Changing a minibinder against a DUF402 protein

The target is a DUF402 domain-containing protein from Actinomycetes.

Target sequence: MLPVPGEPRCQVHPGPSAPSGLITLKRLSLVHLEQDIPQTTVSATSRMERGPNMLHTILGAKIRWSQPNGWLFNPVYVGPDTIDYTVEKGPHAGRHAVQPTYYHRIAPGIELTSWYEEVGTVVNVIWYLEPQTSHRFAALPAWAVEDFKVLAGDNQDPRYLSRIRELAATKADGPRHVLSDDGYFEVL

Starting binder: MESRPEQSRKLQRAYRKAAAEGDGDGGIFNLQILLNNGFLTRAQVMRLYRQLMRDLEERERRAR

Backbone model:
Amino acid sequence: MLPVPGEPRCQVHPGPSAPSGLITLKRLSLVHLEQDIPQTTVSATSRMERGPNMLHTILGAKIRWSQPNGWLFNPVYVGPDTIDYTVEKGPHAGRHAVQPTYYHRIAPGIELTSWYEEVGTVVNVIWYLEPQTSHRFAALPAWAVEDFKVLAGDNQDPRYLSRIRELAATKADGPRHVLSDDGYFEVL
Amino acid sequence: MESRPEQSRKLQRAYRKAAAEGDGDGGIFNLQILLNNGFLTRAQVMRLYRQLMRDLEERERRAR
Repeated sequence: MLPVPGEPRCQVHPGPSAPSGLITLKRLSLVHLEQDIPQTTVSATSRMERGPNMLHTILGAKIRWSQPNGWLFNPVYVGPDTIDYTVEKGPHAGRHAVQPTYYHRIAPGIELTSWYEEVGTVVNVIWYLEPQTSHRFAALPAWAVEDFKVLAGDNQDPRYLSRIRELAATKADGPRHVLSDDGYFEVL
Repeated sequence: MESRPEQSRKLQRAYRKAAAEGDGDGGIFNLQILLNNGFLTRAQVMRLYRQLMRDLEERERRAR
């Protein structure tokens, strides 16, 4: 079941700090997973090592979005009701998806986007535009957590959708698992 | 619905499988799930994370 579309706008993309390798990046990310994240800046933005980009909204911005677990996304918000993204790094790398989204400006420079994925994942992301950081909360179906590579398809491909719908119908037991973290992004 | 001990055992098996295969992304993902959902403590997850990083570093060294 797909969620009801949200209110649309535009989009962006980032790039990460460039430590000496994936292993180094993963170590730093995991250390910060729970205790370094409250609403105060995790000074992760100081590690972006680029000039400031003065975003007024996440909508329409092309961003490169990095998570502490080493995942890397290339999202583009095509208006406030649609996100179009690819997964460059992570267990589901190669994934492409277009999702209806809900958009809400919490305050100047602080924007919330939410969506429901074809697999049944619910995602919320708060974008902090000035520090170029984010907070993500996702509720993942347990069966998908067990075989996350299955999501490395394209939700615009009817064959992928048919496969995912079949899996969801036959593997509907088990509670959702939370994925909660702070990330960072850069504007391209 | 699976009990929490069963969920934890399943996730830990998935972690061990990923670690044995040298799948760093899969291993870290399972550790984050174990941590975020309270199946393991932070100390337990960090111990496993350090083991994973050592194993991945050794795999890279042997591949040189």

Every structure and effect described here is a computed prediction, not a measurement.

The first candidate changes the starting binder, our initial reference, by Ile28Thr. Ile28, in the binder's second helix, rests against target Asn69. The mutant should bind far less avidly than the reference, and it has no reliable pose. Threonine is shorter and less favorable in a helix, which may weaken both the contact and its support.

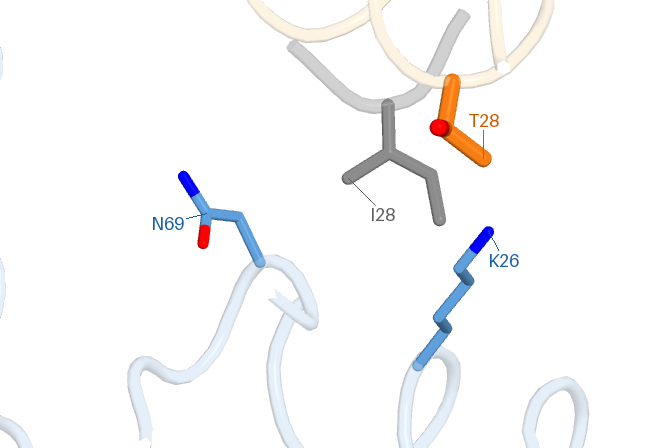
Ile28Thr on the reference pose near target Lys26 and Asn69, with the old side chain gray, the new one orange and target residues blue. Dashes in these pictures mark polar contacts in a single prediction; the text counts only contacts that most of the models share.

The next candidate combines Leu11Val, Tyr49Arg and Glu57Leu. Binder Leu11 grazes target Val145 and His177, Tyr49 lies against target Leu30, and Glu57 has no lasting contact. This variant is predicted to bind much worse, with no dependable placement. A charged arginine may suit the target's leucine poorly, though the changes cannot be separated.

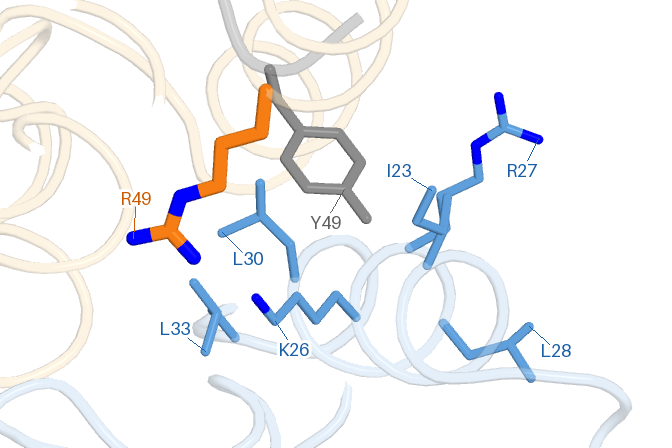
Tyr49Arg on the reference pose, with target residues including Leu30 and Leu33.

Glu60Gln removes a charge from the binder's third helix, at a position with no regular target contact. With it in place, predicted binding is about the same, so the reference stays. Gln60 makes no contact either, which probably explains the indifference. Elsewhere, binder Asp25 gains a salt bridge to target Lys89 and Ile33 meets target Val145, while binder Lys10 loses its bridge to target Glu146.

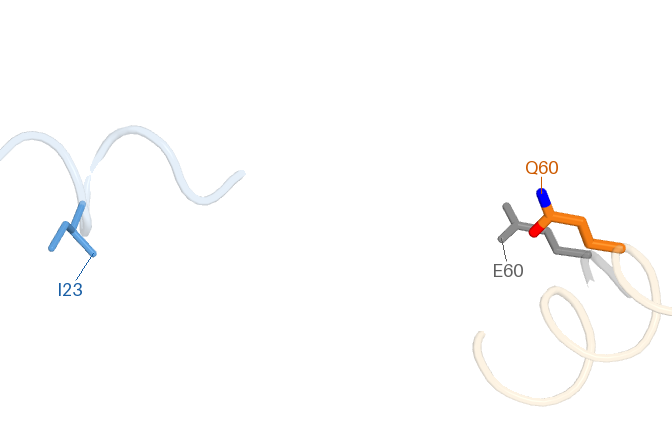
Glu60Gln, shown with target Ile23.

Asp25Ser, Gln32Met and Met53Lys come together. Binder Asp25 sits against target Gly90 and Pro91, while Gln32 hydrogen-bonds to target Asn69 and Asp181 and touches Leu179. Met53 has no settled partner. The predicted effect is strongly affinity-reducing, and the pose is uncertain. Methionine cannot replace glutamine's hydrogen bonds, which is one possible cause.

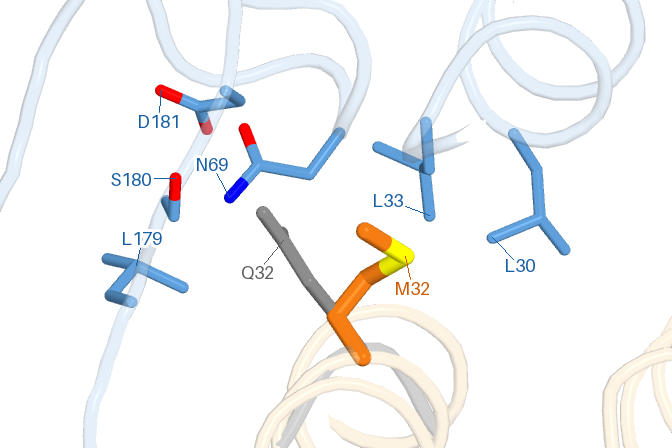
Gln32Met on the reference pose, with target residues including Asn69, Leu179 and Asp181.

Next come Gln7Glu, Asn36Gln and Phe39Tyr. Binder Gln7 touches target Pro175, Asn36 hydrogen-bonds to the backbone of target Ser180, and Phe39 leans on target His177. Once these changes are made, the modelled interaction is strengthened, and this candidate becomes the reference.

Gln36 and Tyr39 keep the old contacts. Glu7 adds packing and a hydrogen bond with target His177, despite lying near the like-charged Glu146. The pose shifts, bringing binder Asp25 into a hydrogen bond with the target's Gly90 backbone, Phe29 against target Leu179 and Ile33 against target Val145. The closer fit may explain the gain, but no single change can claim it.

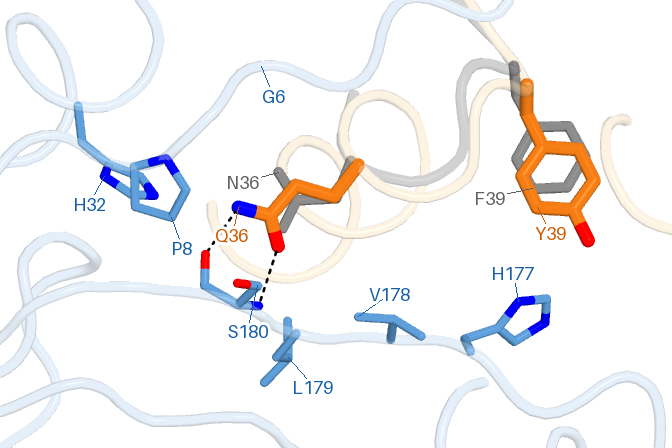
Asn36Gln and Phe39Tyr, with target residues including His177 and Ser180.

Another candidate carries Pro5Glu, Lys10Arg and Met53Ile. Of the original residues, only binder Lys10 engages the target, through a salt bridge to Glu146. If these changes are built in, the binder is expected to be a far looser partner, and no trustworthy pose emerges. Arginine preserves the positive charge, so the contacts do not explain the loss.

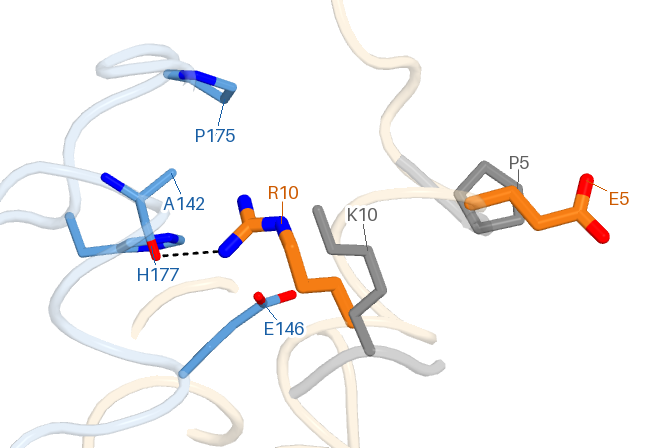
Lys10Arg and Pro5Glu, with target Ala142, Glu146, Pro175 and His177.

Tyr39Leu, Arg42Lys and Arg54Glu follow. Tyr39, in a binder loop, rests on target His177, Arg42 touches target Gln35, and Arg54 has no consistent contact. The mutant should bind far less avidly than the reference, and its position on the target is unresolved. Losing the aromatic ring beside the histidine may contribute.

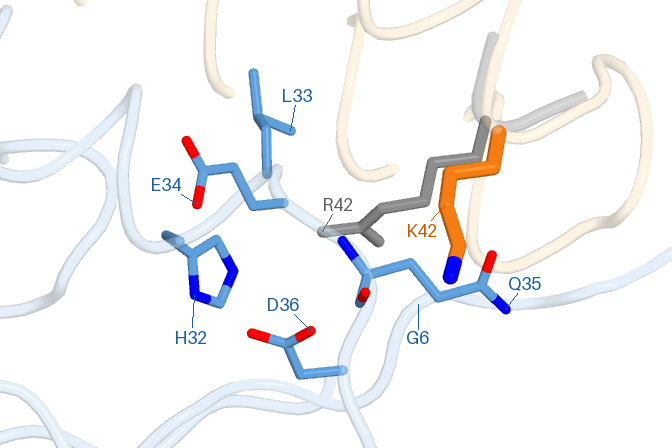
Arg42Lys on the reference pose, with target residues including Leu33, Gln35 and Asp36.

The next changes are Glu2Arg, Gly27Ala and Asn30Leu. Binder Glu2 and Gly27 have no stable contacts, and Asn30 only brushes target Val145. This variant is predicted to bind better and becomes the reference. Arg2 forms a salt bridge with target Glu146, and binder Leu30 settles against target Phe148. Ala27 makes no contact but may steady the second helix. Complementary charge, nonpolar packing and helix stability could each help.

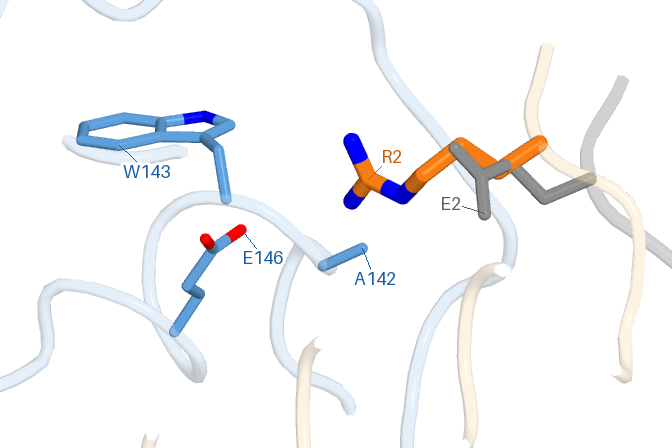
Glu2Arg, with target Ala142, Trp143 and Glu146.

Arg2Tyr, Lys10Arg and Arg42Lys are then combined. In the reference, binder Arg2 pairs with target Glu146, Lys10 now only touches that residue, and Arg42 lies against target Leu33. Predicted binding is about the same, so none is carried forward. Tyr2 moves to target Gly174, Lys42 meets target Leu30, and Arg10 takes over the salt bridge to Glu146. Exchanging one bridge for another may leave the balance even.

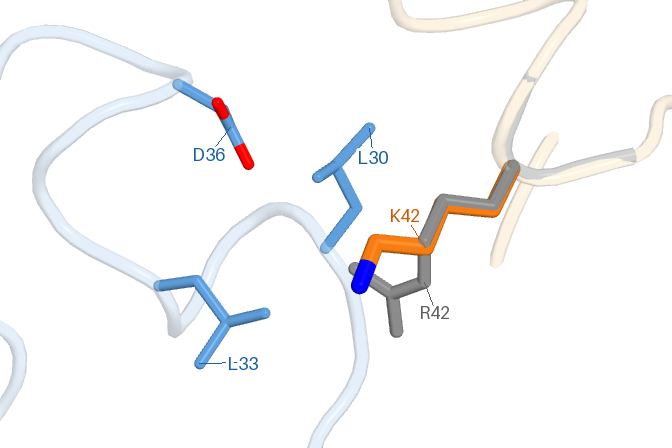
Arg42Lys with the old binder superposed on the new pose, near target Leu30, Leu33 and Asp36.

Asp25Gly, Leu35Phe and Met53Phe form the next candidate. Binder Asp25 touches target Pro91 and hydrogen-bonds to the Gly90 backbone, Leu35 skims target His32, and Met53 has no regular partner. The set is predicted to reduce affinity sharply, leaving no credible pose. Glycine removes the contacting side chain and may loosen the helix, although the bulky phenylalanines could also interfere.

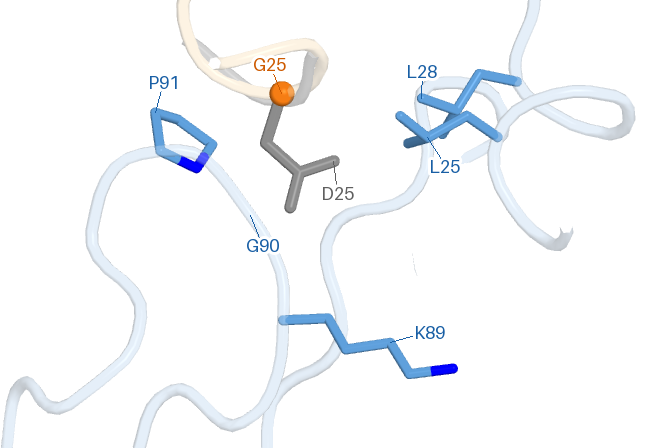
Asp25Gly on the reference pose, with target residues including Lys89, Gly90 and Pro91.

Now consider Arg2Asn, Gln36Phe and Arg42His. Binder Arg2 bridges to target Glu146, Gln36 bonds to the target's Ser180 backbone, and Arg42 touches target Leu33. Once these changes are made, the modelled interaction is undermined. Asn2 and His42 have no lasting contacts, and Phe36 trades the hydrogen bond for packing against target Leu179. The pose shifts, and binder Asp25, Phe29 and Met46 lose contacts. These losses probably outweigh a new hydrogen bond from Tyr39 to target His177.

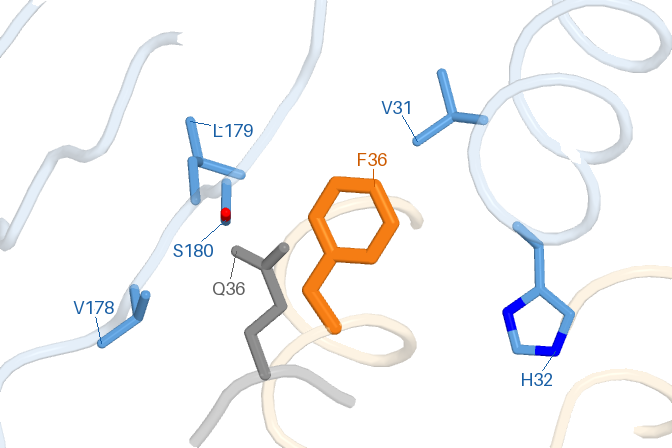
Gln36Phe, with target residues including Val178, Leu179 and Ser180.

Asp25Leu, Asn37Gln and Tyr39Asp come next. Binder Asp25 meets target Gly90 and Pro91. Asn37 and Tyr39 both touch target His177, and Asn37 also hydrogen-bonds to the backbone of target Val178. With these changes, the binder is expected to be a much looser partner, with no reliable pose. A longer amide may miss the backbone, and aspartate offers no ring to the histidine, but neither effect is isolated.

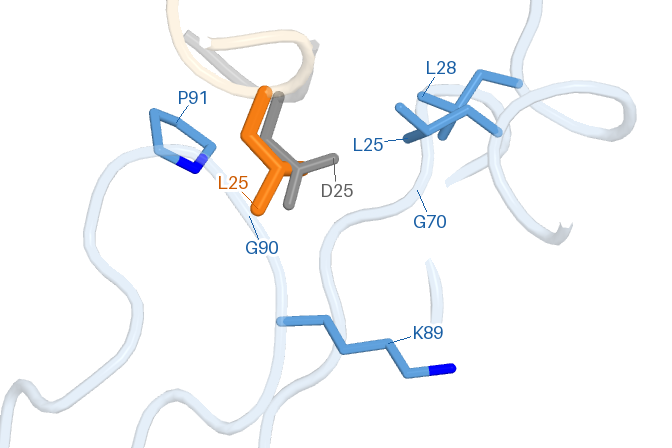
Asp25Leu on the reference pose, with target residues including Gly90 and Pro91.

Lys10Arg is now made alone. Lys10, in the binder's first helix, touches target Glu146 without a salt bridge. The mutant should bind more avidly and becomes the reference. Arg10 forms the bridge, probably helped by its longer reach and broad charged group. Binder Phe29 also gains target His92, while Asp25 loses its hydrogen bond. The earlier candidates containing Lys10Arg show how accompanying changes can hide a useful one.

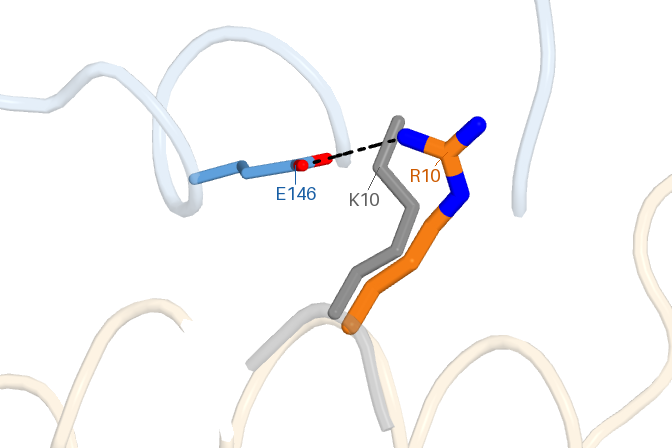
Lys10Arg, shown with target Glu146.

Glu7Tyr, Asn37Leu and Tyr49Thr are tried together. Binder Glu7 hydrogen-bonds to target His177, Asn37 bonds to the target's Val178 backbone, and Tyr49 covers target Ser29, Leu30 and Leu33. The variant is predicted to bind much worse and cannot be placed with confidence. Leucine cannot make the side-chain hydrogen bond, threonine covers less surface, and tyrosine may crowd position 7. Any of these could matter.

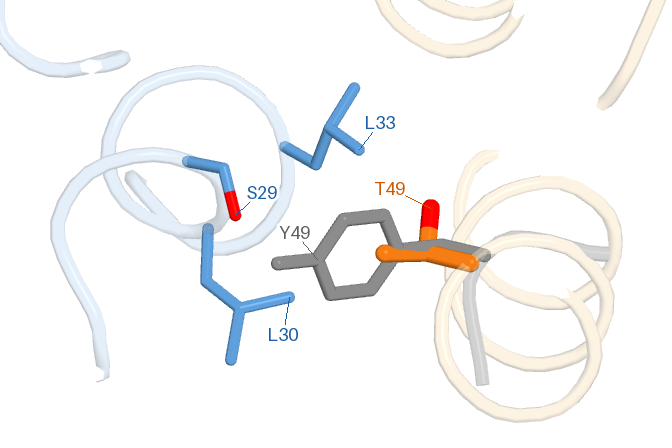
Tyr49Thr on the reference pose, with target Ser29, Leu30 and Leu33.

Ile28Gln, Phe29Tyr and Gln36Met all alter the binder's second helix. Ile28 now only grazes target Asn69 and Trp71, Phe29 nestles in a largely nonpolar target pocket, and Gln36 bonds to the target's Ser180 backbone. Predicted binding is about the same, and the reference stays.

In a shifted pose, Gln28 still brushes Asn69. Tyr29 keeps target Trp71, Pro91, Val145 and Phe148 but loses His92, Leu140 and Leu179. Met36 rests against target Leu179 and Ser180, and binder Arg2 bridges to target Glu146, perhaps compensating. Glutamine's tolerance at position 28 suggests that polarity alone was not threonine's problem.

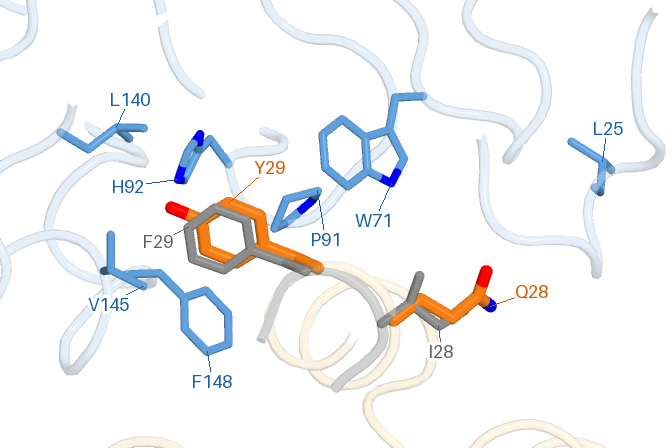
Phe29Tyr and Ile28Gln, with target residues including Trp71, Pro91, Val145 and Phe148.

The best design carries Glu2Arg, Gln7Glu, Lys10Arg, Gly27Ala, Asn30Leu, Asn36Gln and Phe39Tyr. It is predicted to bind far better than the start, with a confidently modelled interface.

Final binder: MRSRPEESRRLQRAYRKAAAEGDGDGAIFLLQILLQNGYLTRAQVMRLYRQLMRDLEERERRAR

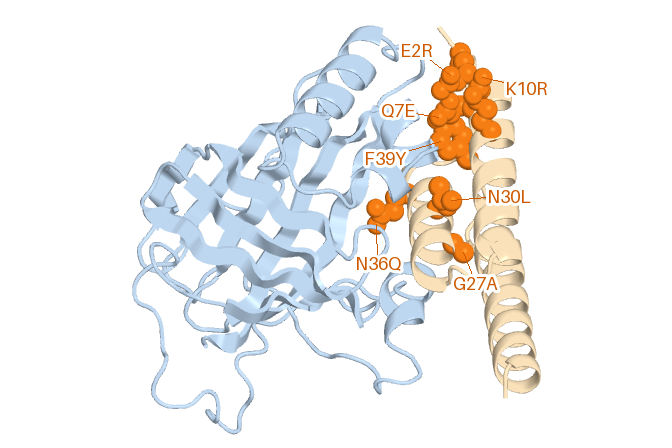
The final complex, with the target pale blue, the binder pale orange and the changed side chains as orange spheres.

The predictions favor a nonpolar center on the binder's second helix. An aromatic residue at position 29 fills the pocket around target Trp71, Pro91, Val145 and Phe148, supported by binder Leu30 and Ile33. On the third helix, Val45, Met46 and Tyr49 cover target Leu33.

Around this center, the favored binder offers amides to the target strand: Gln32 to Asp181, Asn37 to the Val178 backbone and Gln36 to the Ser180 backbone, though methionine at 36 is tolerated in one combination. Binder Glu7 and an aromatic residue at 39 flank target His177. Opposite charges complete the rim. Binder Arg10 pairs with target Glu146, the only gain traced to a single change. In the final model, binder Arg2 pairs with target Asp173, Arg42 with target Asp36, and Glu21 and Asp23 with target Lys149.

The predictions disfavor threonine at binder position 28. They also argue against replacing Asp25, Gln32, Asn37 or Tyr49, or removing the ring at 39, although those warnings rest only on combined changes.